# Shaping a minibinder for a Bacteroidota histidine kinase region

The target is a Bacteroidota protein containing a signal transduction histidine kinase internal region domain, and the sequence shown may be just one domain. Its site spans several helices and a short loop, mixing hydrophobic and charged side chains.

Target sequence: MAGELKFAETYVRLQQTRFERGLLVNFLVPEEYYHRKIAPVTLQNMIENAIKHNIIDEESPLEIDIYSEDDYIVVRNNLQKKNFVETSNRQGLNNLQSLYHYLSDRAVEIEENKNYFMVKIPLL

Starting binder, 74 residues: QMSPIKKIMLNMMKGQASDLAEFLMEDSKIAEKVKKLRDEFIKKIDEEGKSLSELIKEYYSFFEKMMDLYRANQ

In silico complex, binder last:
């Protein structure tokens, strides 16, 4: 996982060169989880999904939290849906759900309510 | 015949590569070089006989080349 976190941080820093204070990302995974495994590109895919489907600007920042919980890695963001964007947040994760169907007995979990969108990936 | 895991991972890497390239192509100073790197990556990962680990290595090599290109032009 340490390598995937490093690539995810690099990807976030690139995105922040354009969004500046409109994009806030908190990497909150404790070091004791760094030896745990996730499939390559997982974190990048989850972060890109959050960026792609939400409004990002300095007056209405998109805030993404990346943390670990009960043998899951979790990516959660506040909801700032773009106008006329239906359920595309879930559709952007179809490949990830299909992949983890083959990799784990535990499924990818997706939760959306009025306050946030959350994806939980089972640690391998 | 390609395994389901390899097929899904290939689709994910192609999608991420396209999204990264689209982001960087907004910088007109590097847009043509970014397009060339993306096209070269797509060609490499469409070659038959590559293992999943080889495809993953190609993706992260592509990612680092994109970051190097971006940093060199800031």
């Amino acid at each position: 996982m340490a390598g995937e976190l490093k690539f995810a941080e690099t990807y976030v820093r690139l995105q922040q060169t354009r969004f500046e204070r409109g994009l806030l990302v908190n990497f909150l995974v404790p070091e004791e989880y760094y030896h745990r495994k996730i499939a390559p590109v997982t974190l990048q895919n989850m972060i890109e999904n959050a960026i792609k489907h939400n409004i990002i600007d300095e007056e209405s920042p998109l805030e993404i939290d990346i943390y670990s919980e009960d043998d899951y890695i979790v990516v959660r963001n506040n909801l700032q849906k773009k106008n006329f964007v239906e359920t595309s947040n879930r559709q952007g994760l179809n490949n990830l759900q299909s992949l983890y169907h083959y990799l784990s007995d535990r499924a990818v979990e997706i939760e959306e309510n009025k306050n946030y969108f959350m994806v939980k990936i089972p640690l391998l | 015949q390609m395994s389901p895991i390899k097929k899904i991972m290939l689709n994910m890497m192609k999608g991420q590569a396209s999204d990264l390239a689209e982001f960087l192509m907004e910088d007109s100073k590097i847009a043509e070089k970014v397009k060339k790197l993306r096209d070269e990556f797509i060609k490499k990962i469409d070659e038959e006989g590559k293992s999943l680990s080889e495809l993953i290595k190609e993706y992260y090599s592509f990612f680092e080349k994109m970051m190097d290109l971006y940093r060199a032009n800031q």

Nothing here is measured: the structures and all effects on binding are a computer model's estimates, presumably sensible ones.

Each trial applies swaps to the working design, the best so far. Residues belong to the binder unless marked as the target's.

## Trial 1

What does M9V+F23K do to the starting design?

Prediction: A large loss. In helix 1, Met9 lay against target Pro40 and Leu99, and Phe23 against target Leu14, Gln15 and Arg18. The variant cannot be placed reliably, so repulsion between Lys23 and target Arg18 is only a possibility.

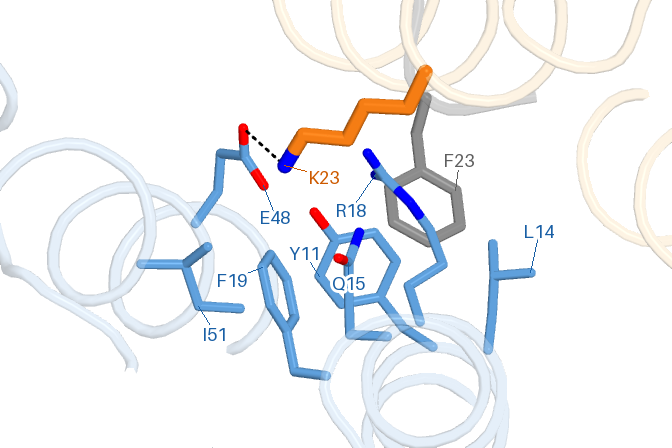
F23K near target Leu14, Gln15 and Arg18, with the old side chain gray, the new orange and target residues blue. Throughout, dashed lines are the polar contacts of just the one model drawn; a bond that most other predictions lack is treated as absent in the text.

## Trial 2

How does I5L+E26Q+I56M+Y70I fare?

Prediction: It scores far below the start. The swaps remove the charge pairing Glu26 with target Arg18 and the Tyr70 ring covering target Leu14 and Thr17. With no trustworthy complex, the cause stays uncertain.

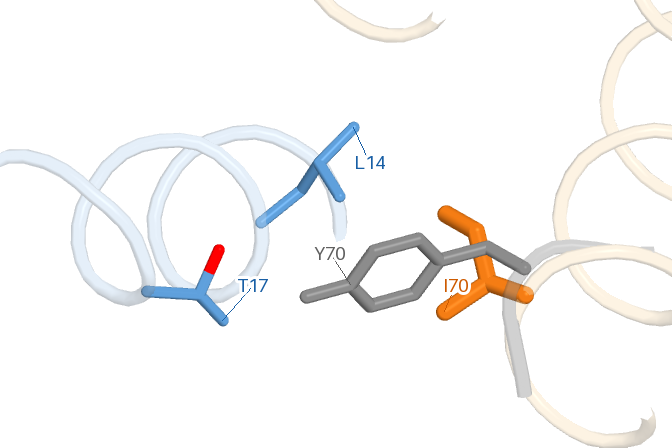
Y70I overlaid on the earlier pose, beside target Leu14 and Thr17.

## Trial 3

What follows from P4S+E64S+Y70K?

Prediction: The calculation strongly disfavors it. Ser4 still meets target Tyr102, but in helix 3, Ser64 leaves target Phe7 and Lys70 loses target Thr17. Phe23 also drops its backbone hydrogen bond to target Arg18, suggesting a wider disturbance.

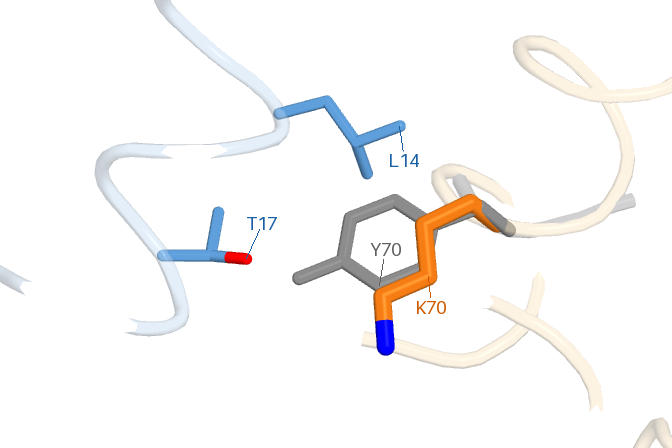
Y70K beside target Leu14 and Thr17.

## Trial 4

Where does Q16L+I56T rank?

Prediction: Better, and it becomes the working design. In helix 1, Leu16 keeps glutamine's contacts with target Val41 and Gln44 and adds target Asn45 and Glu48, plausibly fitting against their carbon portions. Thr56, like isoleucine, touches target Pro40.

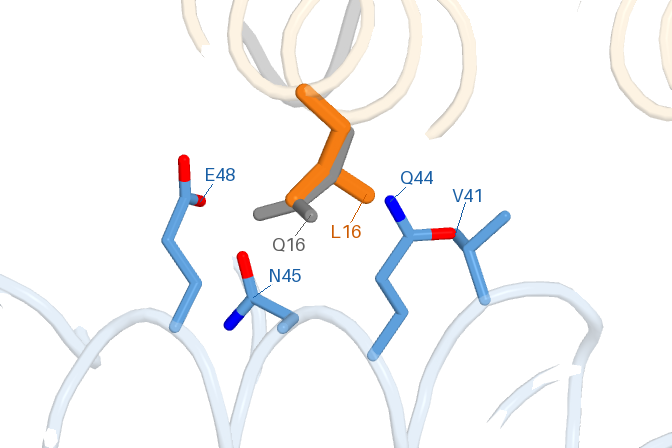
Q16L among target Val41, Gln44, Asn45 and Glu48.

## Trial 5

What is the effect of D19H+F23Y+Y60M+Y70S?

Prediction: Strongly negative. His19 trades a salt bridge with target Lys52 for a hydrogen bond to target Glu48. Met60 loses hydrogen bonds to target Glu4 and Val41, while Tyr23 and Ser70 largely abandon target Leu14, probably exposing hydrophobic surface.

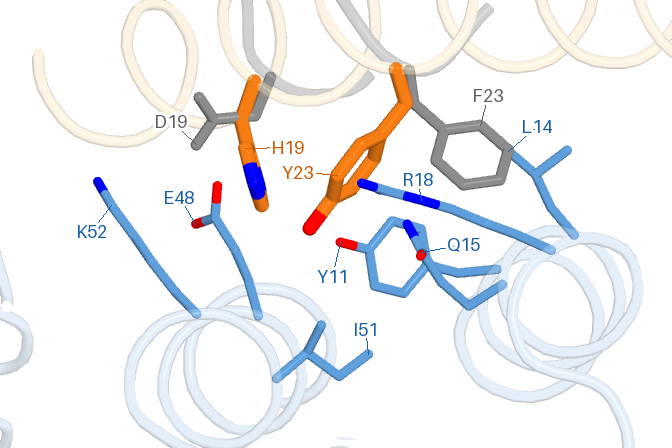
F23Y+D19H near target Gln15, Arg18, Glu48 and Lys52.

## Trial 6

How does M9Q+F23D+Y70F compare?

Prediction: It scores above the working design and replaces it. Where a ring sat, Asp23 forms a salt bridge with target Arg18 and a hydrogen bond to target Gln15. Gln9 adds a hydrogen bond to the backbone of target Pro40. Phe70 still covers target Leu14 and Thr17, so the hydroxyl seems dispensable.

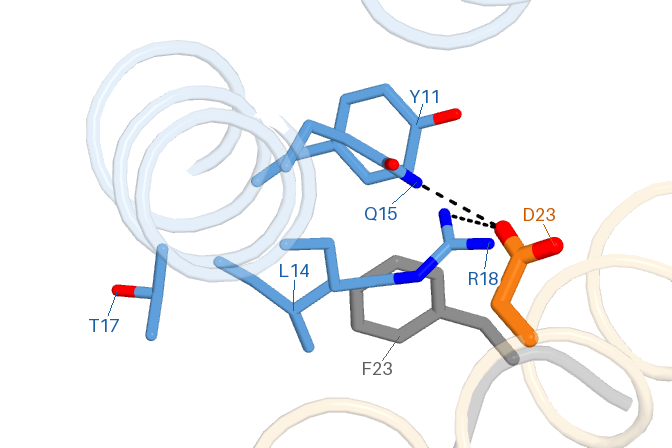
F23D beside target Gln15 and Arg18.

## Trial 7

What happens with P4K+N11D+L16Y+F63M?

Prediction: It ranks far worse. Tyr16 gains a hydrogen bond to target Asn45, but Met63 in helix 3 keeps only target Phe7, where the ring also reached target Thr10 and Tyr11. Leu20 leaves target Tyr11 and Leu14. Lost packing may outweigh the new bond.

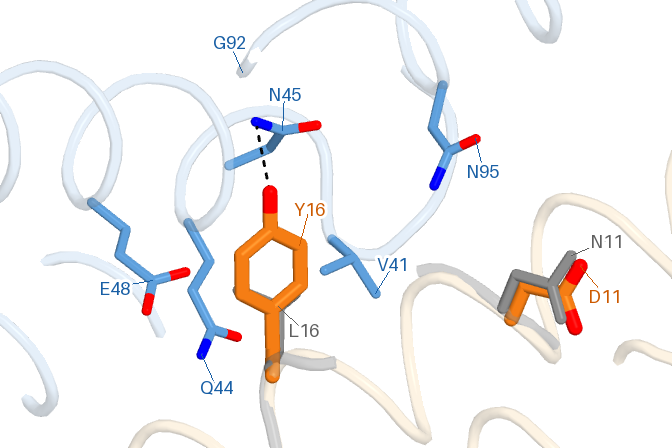
L16Y+N11D near target Gln44, Asn45 and Asn95.

## Trial 8

How does the calculation judge P4E+D23Y+K33E?

Prediction: It is disfavored. Glu4 retains target Tyr102, and position 33 in helix 2 stays off the interface. The likeliest cost is Tyr23, which gives up the salt bridge to target Arg18 and the hydrogen bond to target Gln15.

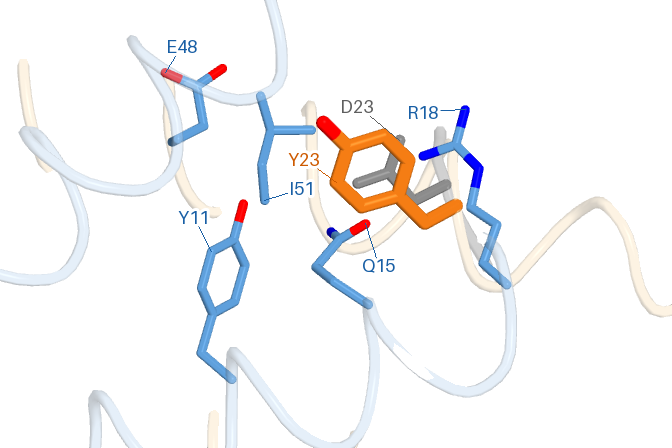
D23Y beside target Gln15 and Arg18.

## Trial 9

What does E26Q+Y60I+E64V bring?

Prediction: A loss. Neutral Gln26 cannot form the salt bridge with target Arg18. Ile60 lacks tyrosine's hydrogen bonds to target Glu4 and Val41, and neither it nor Val64 sits firmly on target Phe7. Hydrophobicity alone seems insufficient here.

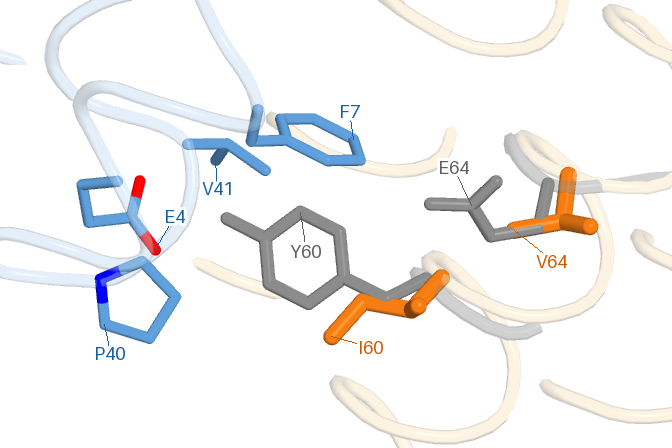
Y60I+E64V near target Glu4, Phe7 and Val41.

## Trial 10

Where does I5V+E26D+E64M land?

Prediction: About level, so the working design stays. Val5 keeps target Tyr102 and Leu103, and Met64 keeps target Phe7. The shorter Asp26 loses the salt bridge to target Arg18, suggesting that this pairing is not essential.

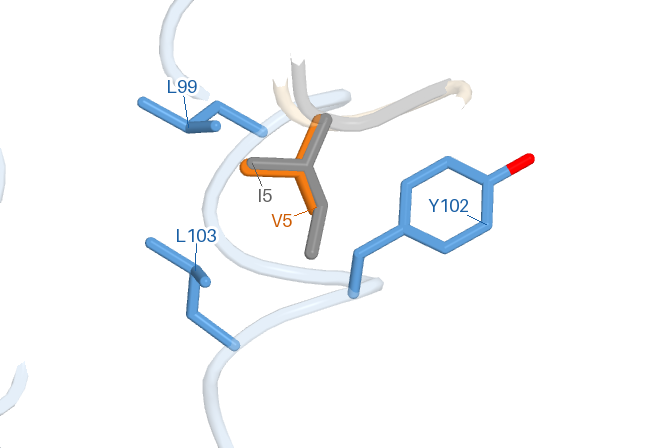
I5V beside target Leu99, Tyr102 and Leu103.

## Trial 11

What comes of I8V+Q9L+N11Y+Y59N?

Prediction: A large loss. Ile8 nestled among target Asn95, Ser98, Leu99 and Tyr102, while Tyr59 reached target Val41 and Gln44. Shortening both could leave gaps, but the variant's placement is too uncertain to tell.

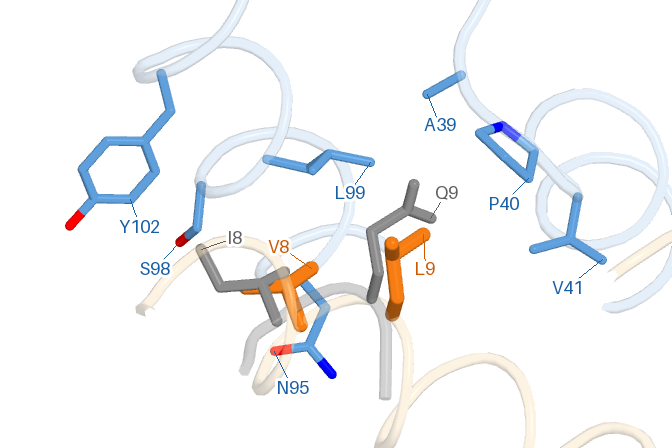
I8V+Q9L near target Pro40, Leu99 and Tyr102.

## Trial 12

How does Q9M+Y59Q+E64M score?

Prediction: Far below the working design. Met9 loses the hydrogen bond to target Pro40, and Met64 leaves target Phe7. Gln59 only grazes target Val41 and Gln44, without tyrosine's hydrogen bond. Since both methionines appeared in tolerated designs, suspicion falls on position 59.

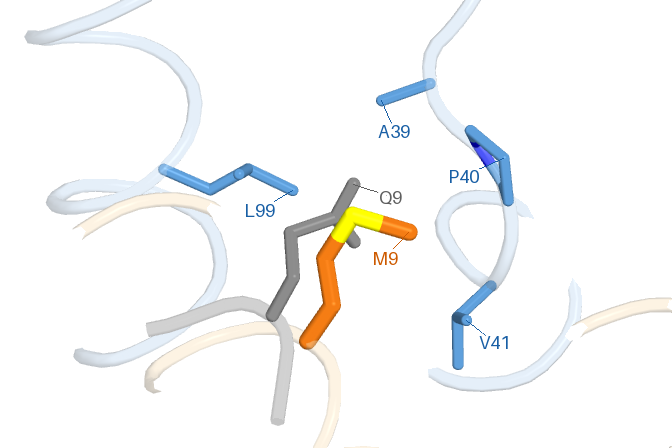
Q9M beside target Pro40 and Leu99.

## Trial 13

What about L16Y+D23E+F70L?

Prediction: The effect is strongly negative. Tyr16 again bonds to target Asn45, but Met12 loses target Val41 and Leu99, perhaps through crowding. Glu23 keeps the salt bridge to target Arg18 yet misses target Gln15. Leu70 leaves target Thr17 and merely brushes target Leu14.

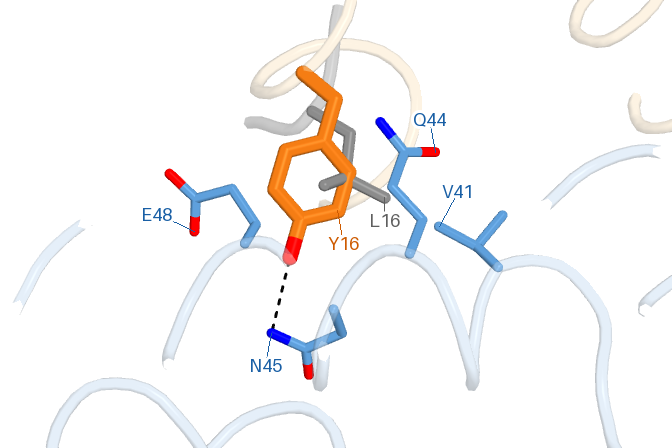
L16Y among target Val41, Gln44, Asn45 and Glu48.

## Trial 14

How does N11S+D19S+E64N+R71F fare?

Prediction: A gain, and all four swaps carry forward. Asp19 paired with target Lys52 but sat close to the negative target Glu48. Ser19 instead hydrogen-bonds to that glutamate, probably easing repulsion. Arg71 hardly engaged, whereas Phe71 rests on target Arg13 and Leu14. Ser11 and Asn64 make little contact, and no swap can be credited alone.

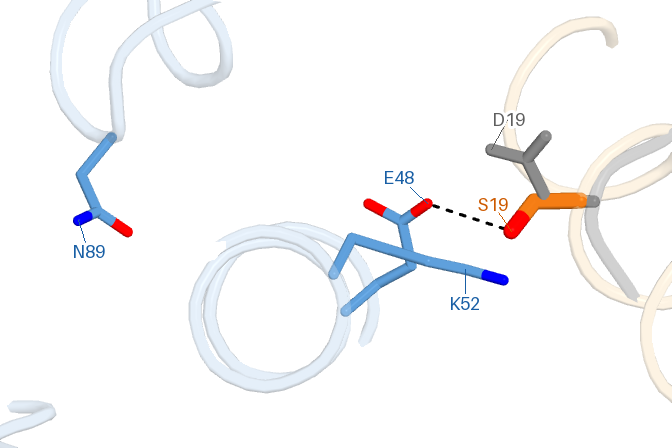
D19S beside target Glu48 and Lys52.

## Trial 15

Where does I5M+M13Q+E26D+F63H rank?

Prediction: Worse. Met5 adds target Leu99, but Gln13 leaves target Val41 and Asp26 leaves target Arg18. His63 hydrogen-bonds to target Gln44 while losing target Thr10 and Tyr11, hinting that this patch prefers a larger, nonpolar ring.

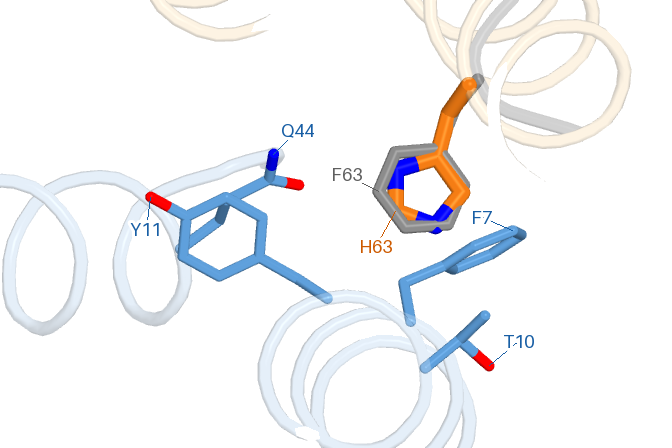
F63H among target Phe7, Thr10, Tyr11 and Gln44.

## Trial 16

What is the effect of P4E+Q9L+S11D+S18K?

Prediction: Essentially neutral, and the swaps are not kept. Leu9 holds target Leu99 but loses the bond to target Pro40, while Asp11 gains one to target Asn95, possibly compensating. Glu4 still meets target Tyr102, and Lys18 makes no lasting contact.

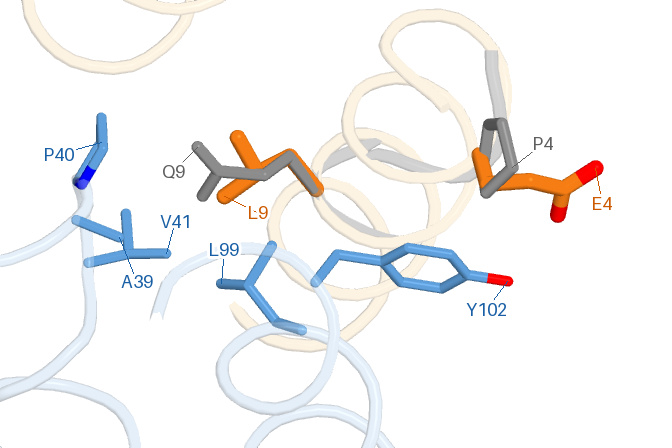
Q9L+P4E near target Pro40, Leu99 and Tyr102.

## Trial 17

How does P4E+S11D+S19Y compare?

Prediction: It scores below the working design. Glu4 and Asp11 behave as in the previous trial, which points to Tyr19. Its bulky ring leans on target Glu48 and Lys52 without serine's hydrogen bond, and neighboring Leu20 loses target Leu14.

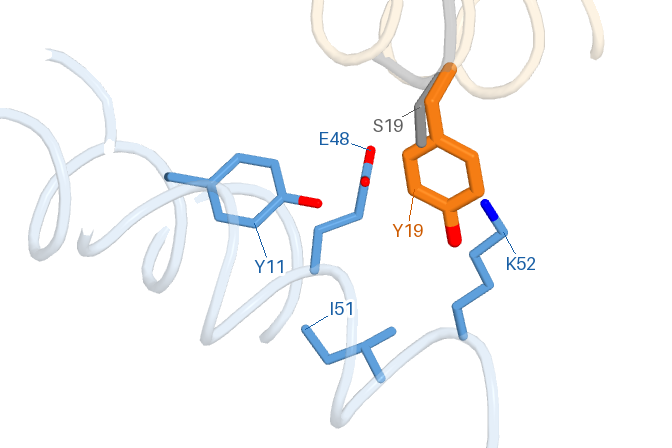
S19Y beside target Glu48 and Lys52.

## What this target wants

The best design comes from trial 14 and ranks far better than the start in predicted binding. It carries M9Q+N11S+Q16L+D19S+F23D+I56T+E64N+Y70F+R71F.

Final sequence: QMSPIKKIQLSMMKGLASSLAEDLMEDSKIAEKVKKLRDEFIKKIDEEGKSLSELTKEYYSFFNKMMDLFFANQ

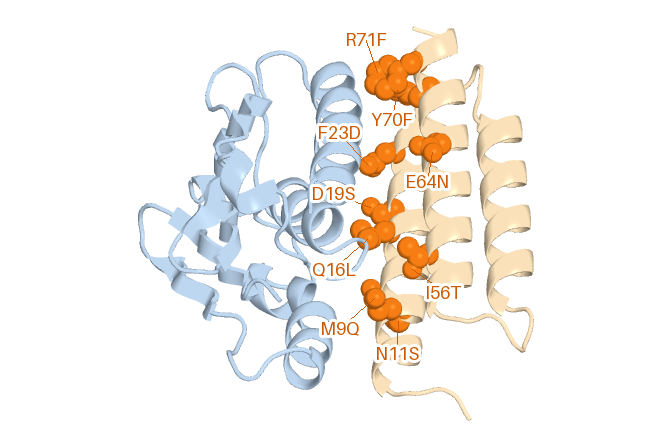
The final complex, with the target pale blue, the binder pale orange and changed side chains as orange spheres.

Because swaps came in groups, single-position preferences are inferences. Along helix 1, the predictions favor hydrophobic residues at 5, 8 and 12 against the target helix bearing Leu99 and Tyr102, and leucine at 16 near target Val41. Small polar residues suit the charged patch: Ser19 for target Glu48, and Asp23 for target Gln15 and Arg18. Gln9 bonds to the target backbone but appears replaceable.

Along helix 3, they favor aromatic rings. Tyr59 and Tyr60 combine packing with hydrogen bonds, Phe63 covers target Phe7 and Tyr11, and Phe70 and Phe71 share target Leu14.

The predictions argue against smaller replacements for the rings at 59, 60, 63 and 70, and against tyrosine at 16, 19 or 23. An extra hydrogen bond repeatedly fails to rescue a design that gives up packing elsewhere.